# Designing a minibinder for a YdeI/OmpD-associated protein: what each swap did at the interface

## The surface being covered

The binder covers a mixed surface on the target, a bacteriocin-protection protein of the YdeI/OmpD-associated family. At its centre is a greasy patch of strand residues: a tryptophan, several alanines, a methionine and a leucine. Loops containing glycine, proline and lysine border it, and helices with many arginines and lysines, plus some glutamates, flank it. The binder is an 83-residue helical protein, strongly acidic and rich in phenylalanine. Structures and binding effects alike were computed, by modelling each interface and scoring it; nothing here was measured.

Target sequence: MTELGLHTVLWGSGPAAAIVLSDEQVESLGAGKAFPVSVTIGGRTARLRVARMGGKNLIGFSKAVRAELGVEIDQEVDAVIAVDTAERTVEEPPALAEALDADPALRGAFDALSYTARKEHARTVAEAKQEATRERRLARIIESLRG

Starting binder sequence: RLSGLSKSELKKIFKEFFKEFMKKFAKANGYNFEEFEDFDFDFDDDDNFINIMYDFLEFLANFLDISFDIFEEFLDEFEDLLR

Structure prediction before any mutation:
Amino acid sequence: MTELGLHTVLWGSGPAAAIVLSDEQVESLGAGKAFPVSVTIGGRTARLRVARMGGKNLIGFSKAVRAELGVEIDQEVDAVIAVDTAERTVEEPPALAEALDADPALRGAFDALSYTARKEHARTVAEAKQEATRERRLARIIESLRG
Amino acid sequence: RLSGLSKSELKKIFKEFFKEFMKKFAKANGYNFEEFEDFDFDFDDDDNFINIMYDFLEFLANFLDISFDIFEEFLDEFEDLLR
């Protein structure tokens, strides 16, 4: 129900790399068709995602993820996959935090976003080198949260 | 003007718009990807479409070994479409 062990080959084709799961394997995890997972191989754990694309259930493995887990494309691996329910916090830049805290509806909408969405919004504001750029990016985020 | 559409209609439009973006991206970078029409979202009435979009793009960045930054243009264009 909450954990899946499997012996498989890390699949690769062109730039793409993934663990491929059968429909039965995904169903055994009980979290739908697209959901976050922890993947443990050789005592190392990465936080990734299951998604369905092209009729296949896939967990993507970038070069950075493969390096983190110590694996390579075409390698036989023994993986333990579990639904990842752990919360992850995002460091909010001051301008973003101030805008969200001033409007409870915006704060609520932002906090309801997934970790990825919150992280990327925070990143775009944090990376702005000029105040005008930061203000534009912040305004765009606020508009997306309202509309 | 798409802001008043159902989640089901937003999903359909996202898939169509994303398919066109990926065709351009694949052509520009020499990738040969299959159609994305079988991409499945797992929706319920409470799902936030923004979450679904960002989470799918995060998966895809890992799957294709590309930076999430590449999707910033798509996100900007898609948000303009929703305006």
């Amino acid at each position: 129900m909450t954990e899946l062990g499997l012996h498989t080959v890390l699949w690769g084709s062109g730039p793409a790399a993934a663990i491929v799961l059968s429909d039965e394997q995904v169903e055994s995890l009980g979290a739908g068709k697209a959901f976050p997972v922890s993947v443990t191989i050789g005592g190392r754990t990465a936080r990734l995602r299951v998604a369905r694309m092209g009729g296949k259930n896939l967990i993507g493995f970038s070069k950075a993820v493969r390096a983190e887990l110590g694996v390579e494309i075409d390698q036989e691996v023994d993986a333990v996959i579990a639904v990842d329910t752990a919360e992850r916090t995002v460091e909010e830049p001051p301008a973003l935090a101030e805008a969200l805290d001033a409007d409870p509806a915006l704060r609520g909408a932002f906090d309801a976003l997934s970790y990825t969405a919150r992280k990327e919004h925070a990143r775009t504001v944090a990376e702005a080198k000029q105040e005008a750029t930061r203000e534009r990016r912040l305004a765009r985020i606020i508009e997306s949260l309202r509309g | 003007r798409l802001s008043g559409l159902s989640k089901s209609e937003l999903k359909k439009i996202f898939k169509e718009f994303f398919k066109e973006f990926m065709k351009k991206f694949a052509k520009a970078n020499g990738y040969n990807f299959e159609e994305f029409e079988d991409f499945d979202f797992d929706f319920d009435d409470d799902d936030n479409f923004i979450n679904i979009m960002y989470d799918f793009l995060e998966f895809l960045a890992n799957f294709l070994d590309i930076s999430f930054d590449i999707f910033e243009e798509f996100l900007d264009e898609f948000e303009d479409l929703l305006r």

In the starting model, binder Phe59 and Phe63 fill the greasy patch around target Trp11, Met53 and Leu58. Binder acids pair with target Arg49, Arg52, Lys119, Arg123 and Arg140. This starting binder is the first template. A design replaces it only if it is predicted to bind more tightly.

## The loop strand and the acidic helix

The first design carried D38N/Y54D/D80E, one swap in a loop and one in each of helices 2 and 3. It is predicted to bind more weakly, so the template stayed. Asp38 had touched target Gly54, Tyr54 had covered Thr116, Ala117 and Glu120, and Asp80 had paired with Arg140. All three contacts disappeared as the pose shifted. Losing the tyrosine's aromatic surface, with a negative charge now facing Glu120, probably hurt, but the three swaps can't be separated.

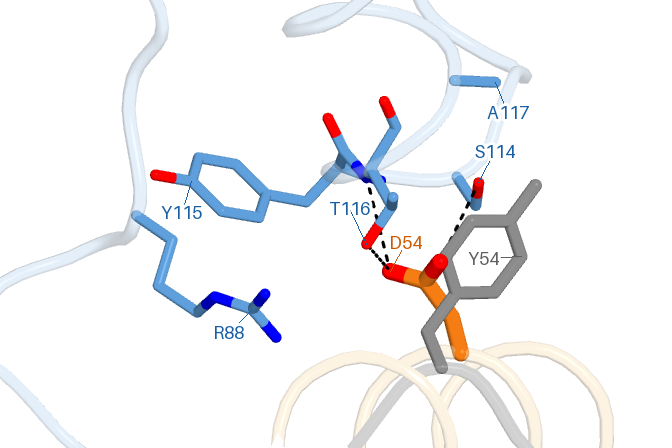
Close-up of Y54D, with the old side chain gray, the new one orange and target residues Arg88, Ser114, Tyr115, Thr116 and Ala117 blue. Here and below, any dashes link polar atoms that lie close in one sampled model; the discussion ignores those that don't recur across predictions.

Next came Y31I/F39H/E72Q, two loop swaps and one on helix 3. The modelled interface deteriorates badly, and the template was kept. Tyr31 had rested against target Pro15, Phe39 had made only marginal contact near Met53, and Glu72 had formed a salt bridge with Arg123. The new model was too uncertain to read contacts from. One likely factor is that glutamine, being neutral, cannot keep that salt bridge.

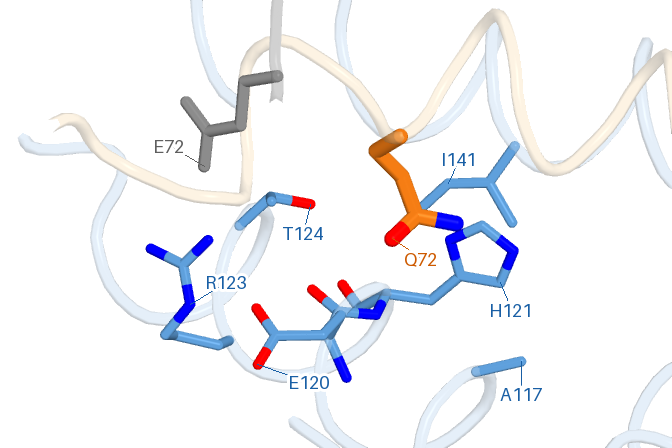
Close-up of E72Q, with target residues Ala117, Glu120, His121, Arg123, Thr124 and Ile141.

## The aromatic core and its neighbours

D55E/F59W/F63Q put three swaps on helix 2. The design is expected to bind far more weakly, and it was dropped. Asp55 had paired with Arg49 and hydrogen-bonded to Ser114, Phe59 had covered Arg49, Ala51, Met53 and Leu58, and Phe63 had sat in the middle of the greasy patch. No reliable placement came back. A polar glutamine in that patch is a plausible culprit, though not an isolated one.

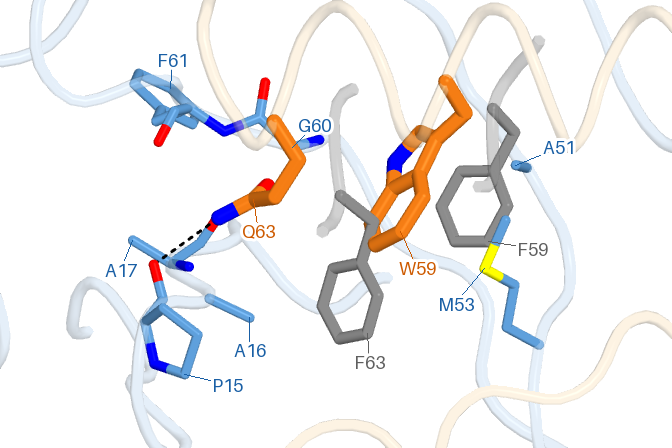
Close-up of F63Q and F59W, with target residues Pro15, Ala16, Ala17, Ala51, Met53, Gly60 and Phe61.

The following design was F59S/D65A/F68W. It is predicted to weaken binding severely, and the template stood. Ser59 made only faint contact with Arg49, Ala51 and Met53, and none with Leu58. Ala65 still touched Lys63 but lost Asp65's contact with Ser62 and its hydrogen bond to the Lys63 backbone. Trp68 moved from Thr116 and Glu120 to Glu120 and Arg123. Serine is small and polar, so it probably left much of the greasy surface uncovered.

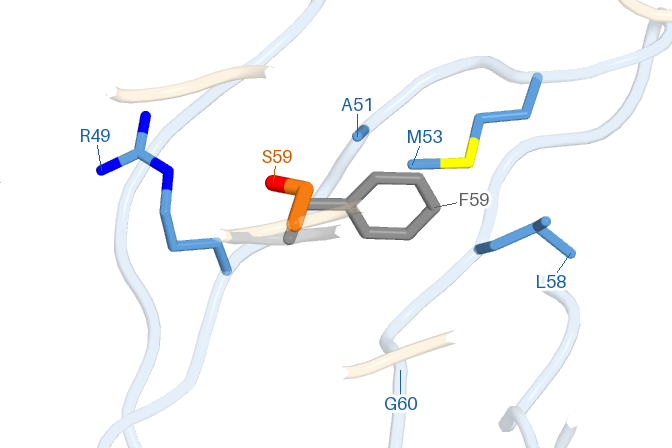
Close-up of F59S, with target residues Arg49, Ala51, Met53, Leu58 and Gly60.

D40F/F63H paired a loop swap with one in the core. The modelled interaction gets weaker, and nothing was carried forward. Asp40 had held Arg52 through a salt bridge and a backbone pairing; Phe40 made no lasting contact. His63 kept Trp11, Ala16 and Leu58 and gained a side-chain hydrogen bond to the Ala17 backbone, but it no longer covered Ala18, Met53 or Gly60. Histidine is smaller and more polar than phenylalanine, which may explain the thinner packing.

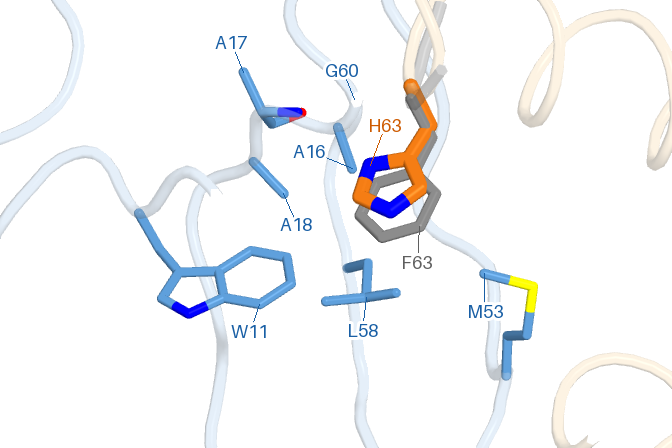
Close-up of F63H, with target residues Trp11, Ala16, Ala17, Ala18, Met53, Leu58 and Gly60.

Another design combined D40E/D55M/L60F. It is predicted to bind much more weakly, leaving the template in place. The swaps fell on the partners of Arg52 and Arg49 and on Leu60, which had packed against Met53. The new pose could not be trusted, so the fate of each contact is unknown. Methionine carries no charge, so it could not have kept the salt bridge to Arg49.

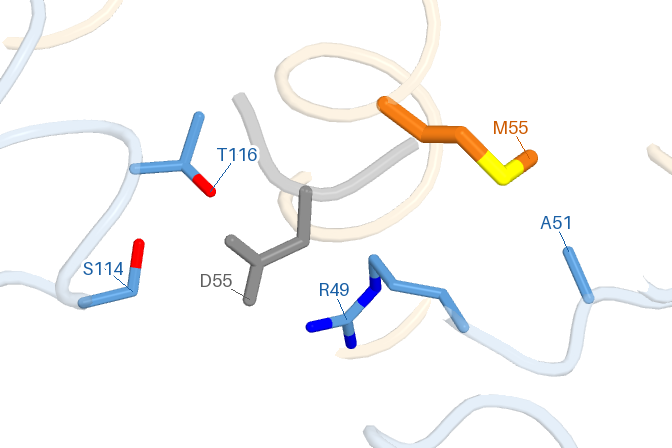
Close-up of D55M, with target residues Arg49, Ala51, Ser114 and Thr116.

F59Y/N62S/D65L then changed the lower end of helix 2 and the loop after it. The modelled interface deteriorates sharply, and the template did not change. Asn62 had packed on Gly60 and paired backbone to backbone with Ser62, while Asp65 had hydrogen-bonded to the Lys63 backbone. The model gave no dependable pose. Leucine at 65 cannot make that side-chain hydrogen bond, which may be part of the trouble.

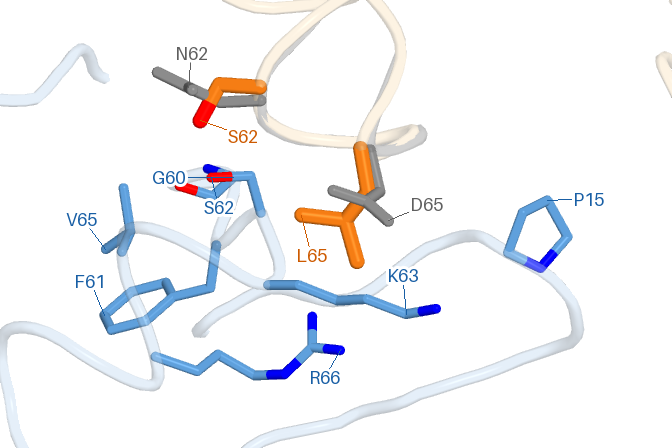
Close-up of D65L and N62S, with target residues Pro15, Gly60, Phe61, Ser62, Lys63, Val65 and Arg66.

## The Pro15 loop and the basic edge

Y31H/D42E changed two loop positions. This design is predicted to bind more tightly, and it became the new template. His31 exchanged Tyr31's contact with Pro15 for a hydrogen bond to Ser13 and contact with Gly14. Phe25 and Asn29 now covered Pro15, and Phe18 reached Met53. Glu42 touched Lys33 only lightly, where Asp42 had hydrogen-bonded to its backbone. The gain therefore seems more likely to come from the rearranged loop contacts than from residue 42, though the swaps were not tested apart.

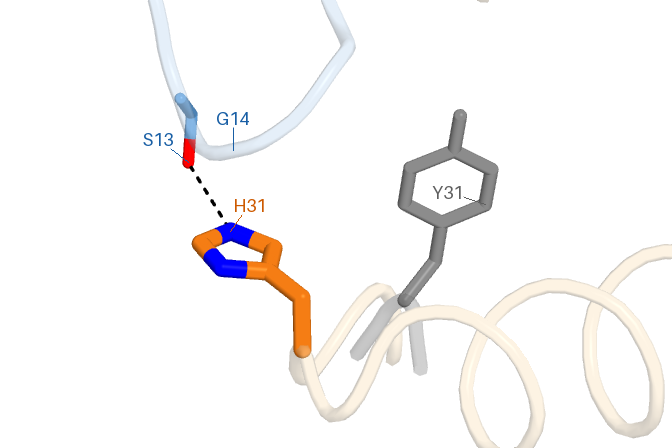
Close-up of Y31H, with target residues Ser13 and Gly14.

From that template came H31Y/N51D/F63Y. It is expected to hurt binding badly, and the template held. Tyr31 went back to Pro15, and the contacts of Phe18, Phe25 and Asn29 vanished. Tyr63 kept every contact of Phe63. Asp51 still hydrogen-bonded to Ser114 but lost Asn51's contact with Leu113 and its hydrogen bond to the Ala112 backbone. Glu42 even gained a salt bridge with Arg52. The weak points are thus likelier to be 31 and 51 than 63.

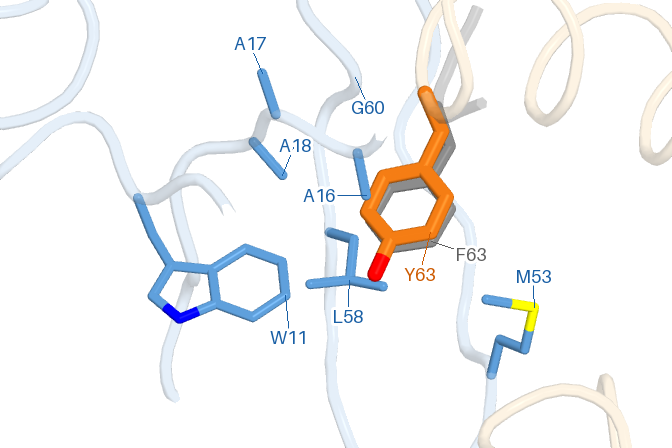
Close-up of F63Y, with target residues Trp11, Ala16, Ala17, Ala18, Met53, Leu58 and Gly60.

F39I/E72D/D76E mixed a loop swap with two acid-for-acid swaps on helix 3. The modelled interface improves, so all three were carried forward. Ile39 stayed on Met53, and Asp72 kept the salt bridge with Arg123 despite lying near Glu127. Glu76 nearly let go of Arg140. Asn32 and Phe36 took over at Pro15, with Phe36 also reaching Ala16, as Phe18, Phe25 and Asn29 lost their contacts. The contacts don't show which swap brought the gain.

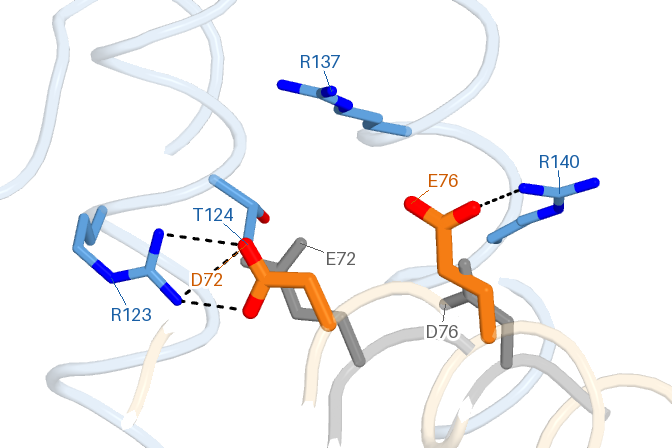
Close-up of E72D and D76E, with target residues Arg123, Thr124, Arg137 and Arg140.

## The Arg49 pairing and the core

S3K/D55E left the predicted binding about the same, and the template was retained. Residue 3 had no lasting target contact before or after. Glu55 kept both the salt bridge with Arg49 and the hydrogen bond to Ser114, and neighbouring Glu58 also paired with Arg49. Since aspartate and glutamate carry the same charge, the small effect is unsurprising.

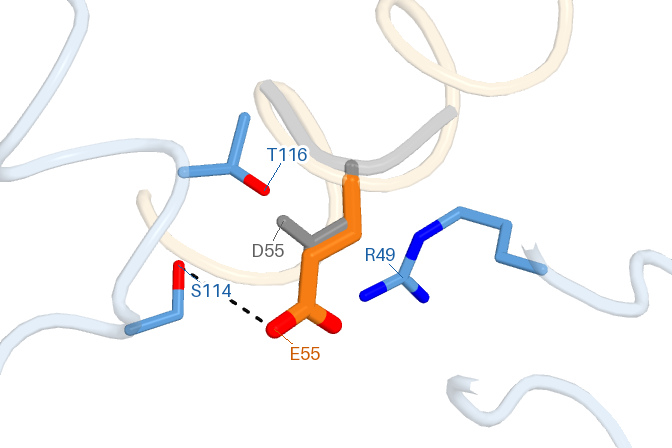
Close-up of D55E, with target residues Arg49, Ser114 and Thr116.

D55E/F63Y was also predicted to make next to no difference, and the template remained. Glu55 behaved as before. Tyr63 kept all of Phe63's packing and the backbone pairing with Ala17. Tyrosine is still a large aromatic, so it can probably cover the same patch.

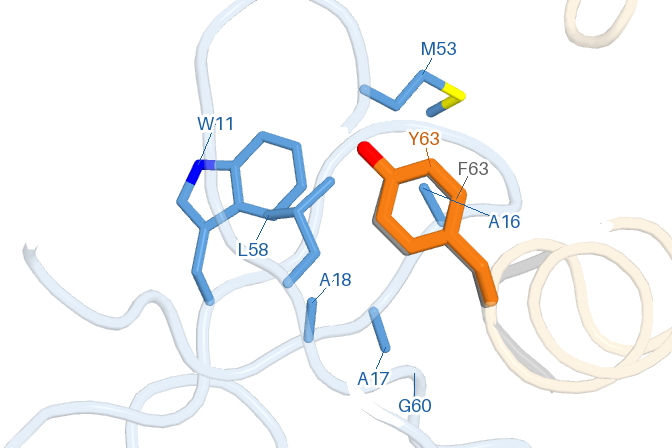
Close-up of F63Y, with target residues Trp11, Ala16, Ala17, Ala18, Met53, Leu58 and Gly60.

## Loop, core and helix ends together

D40E/D72L is predicted to weaken binding greatly, and it was set aside. In this template Asp40 paired backbone to backbone with Gly54; Glu40 lost that and only grazed Arg52 and Met53. Leu72 moved to Thr124, leaving Asp69 to pair with Arg123. Asn32 and Phe36 also came away from Pro15. Uncharged leucine cannot replace an acid beside Arg123, but Asp69's new salt bridge suggests this was not the whole problem.

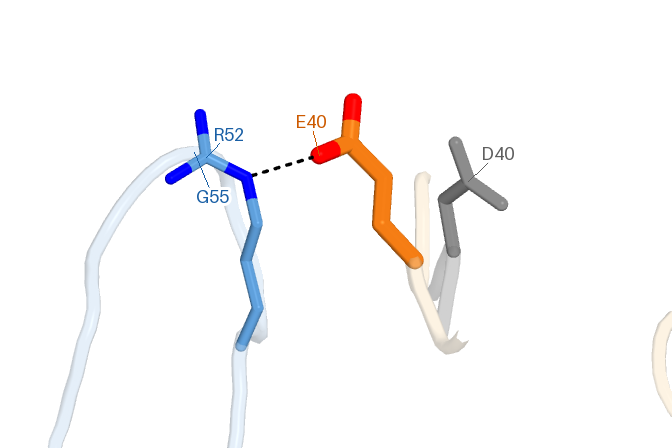
Close-up of D40E, with target residues Arg52 and Gly55.

F25W/F63Y/D69S followed. The design is predicted to bind more weakly, and the template stayed put. Trp25 only skimmed Pro15, and Ser69 touched Arg123 as lightly as Asp69 had. Tyr63 lost its packing on Ala17 but little else. Glu76 gained a salt bridge with Arg136, yet Asn32, Phe33 and Phe36 all left Pro15. That lost loop packing may account for the drop.

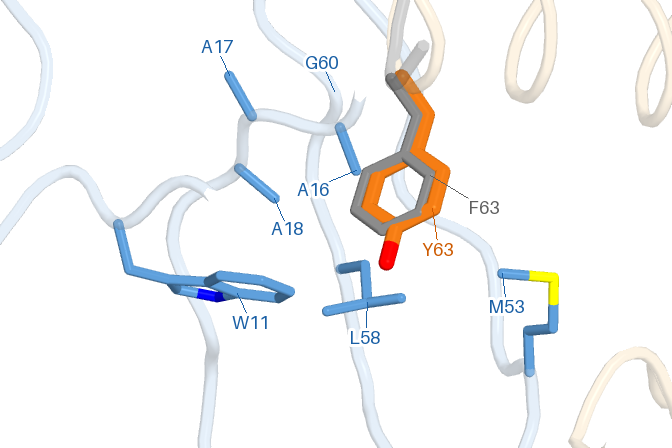
Close-up of F63Y, with target residues Trp11, Ala16, Ala17, Ala18, Met53, Leu58 and Gly60.

H31Y/F63Y/R83N touched the loop, the core and the far end of the chain. The modelled interaction gets weaker, and the template was unchanged. Tyr63 kept its full set of contacts, and Asn83 still rested on Glu143. Tyr31 settled on Pro15, where His31 had made no lasting contact, but Asn32, Phe33 and Phe36 were lost from that proline. One contact in place of three is a plausible reason.

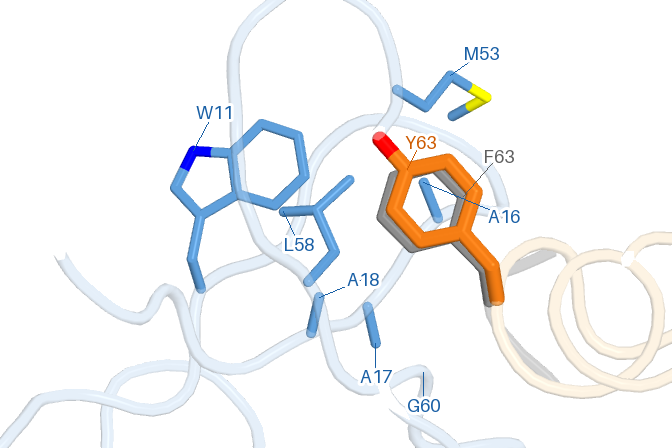
Close-up of F63Y, with target residues Trp11, Ala16, Ala17, Ala18, Met53, Leu58 and Gly60.

N51D/E79L placed one swap on each of helices 2 and 3. It is predicted to bind far more weakly, and the template survived. Asn51 had packed on Leu113 and Ser114 and hydrogen-bonded to the Ser114 backbone; Asp51 merely brushed Thr116. Residue 79 had little contact to lose. Replacing a neutral amide with a negative charge seems to suit this spot poorly, though contacts at Pro15 and Gly32 were lost too.

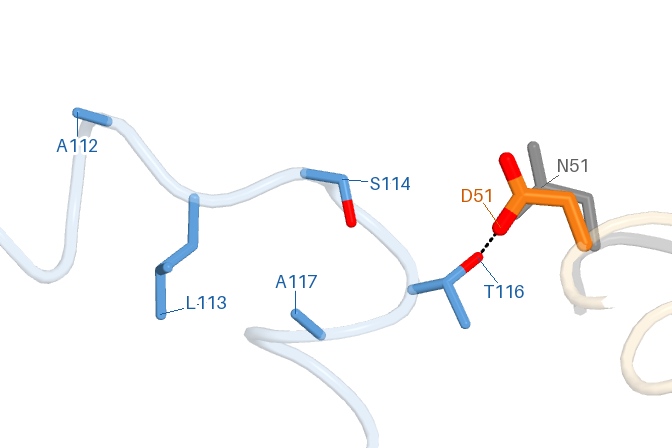
Close-up of N51D, with target residues Ala112, Leu113, Ser114, Thr116 and Ala117.

The best design overall is therefore the starting binder with Y31H/F39I/D42E/E72D/D76E. It is predicted to bind far more tightly than the start.

Final binder sequence: RLSGLSKSELKKIFKEFFKEFMKKFAKANGHNFEEFEDIDFEFDDDDNFINIMYDFLEFLANFLDISFDIFDEFLEEFEDLLR

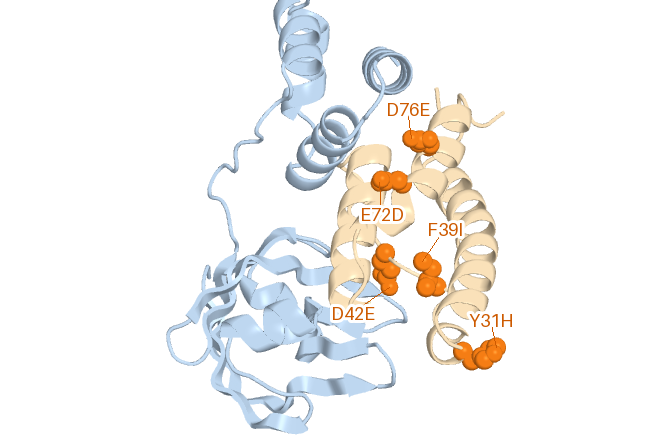
The whole final complex, with the target pale blue, the binder pale orange and the side chains that differ from the start shown as orange spheres.

## What this target wants from a binder

The predictions favor a large aromatic at binder positions 59 and 63, over the patch formed by Trp11, Met53 and Leu58. Phenylalanine is the safest choice at 59, since tryptophan, serine and tyrosine all appeared in much weaker designs, though never alone. At 63, tyrosine largely kept the contacts and once came out level, while glutamine and histidine came with losses.

Around the patch, the basic residues call for acids. Position 55 needs a carboxylate for Arg49, and either length can serve. Position 72 favors an acid facing Arg123; glutamine and leucine both came with large predicted losses. At 40, aspartate looks better than phenylalanine or even glutamate. In the final model, Glu42 pairs with Lys33 and Arg52, and Asp80 with Arg140.

Polar positions need more exact matches. Asparagine at 51 suits the Leu113 and Ser114 stretch, and both designs with aspartate there fell far behind. Aspartate at 65 is worth keeping for its hydrogen bond to the Lys63 backbone. In the loop, histidine at 31 is favored over tyrosine, perhaps because it leaves Pro15 to Asn32, Phe33 and Phe36.

What to avoid is small or polar side chains in the greasy patch, neutral ones opposite the arginines, and loop changes that pull the binder off Pro15. Most swaps were tested in company, so these are leanings rather than rules.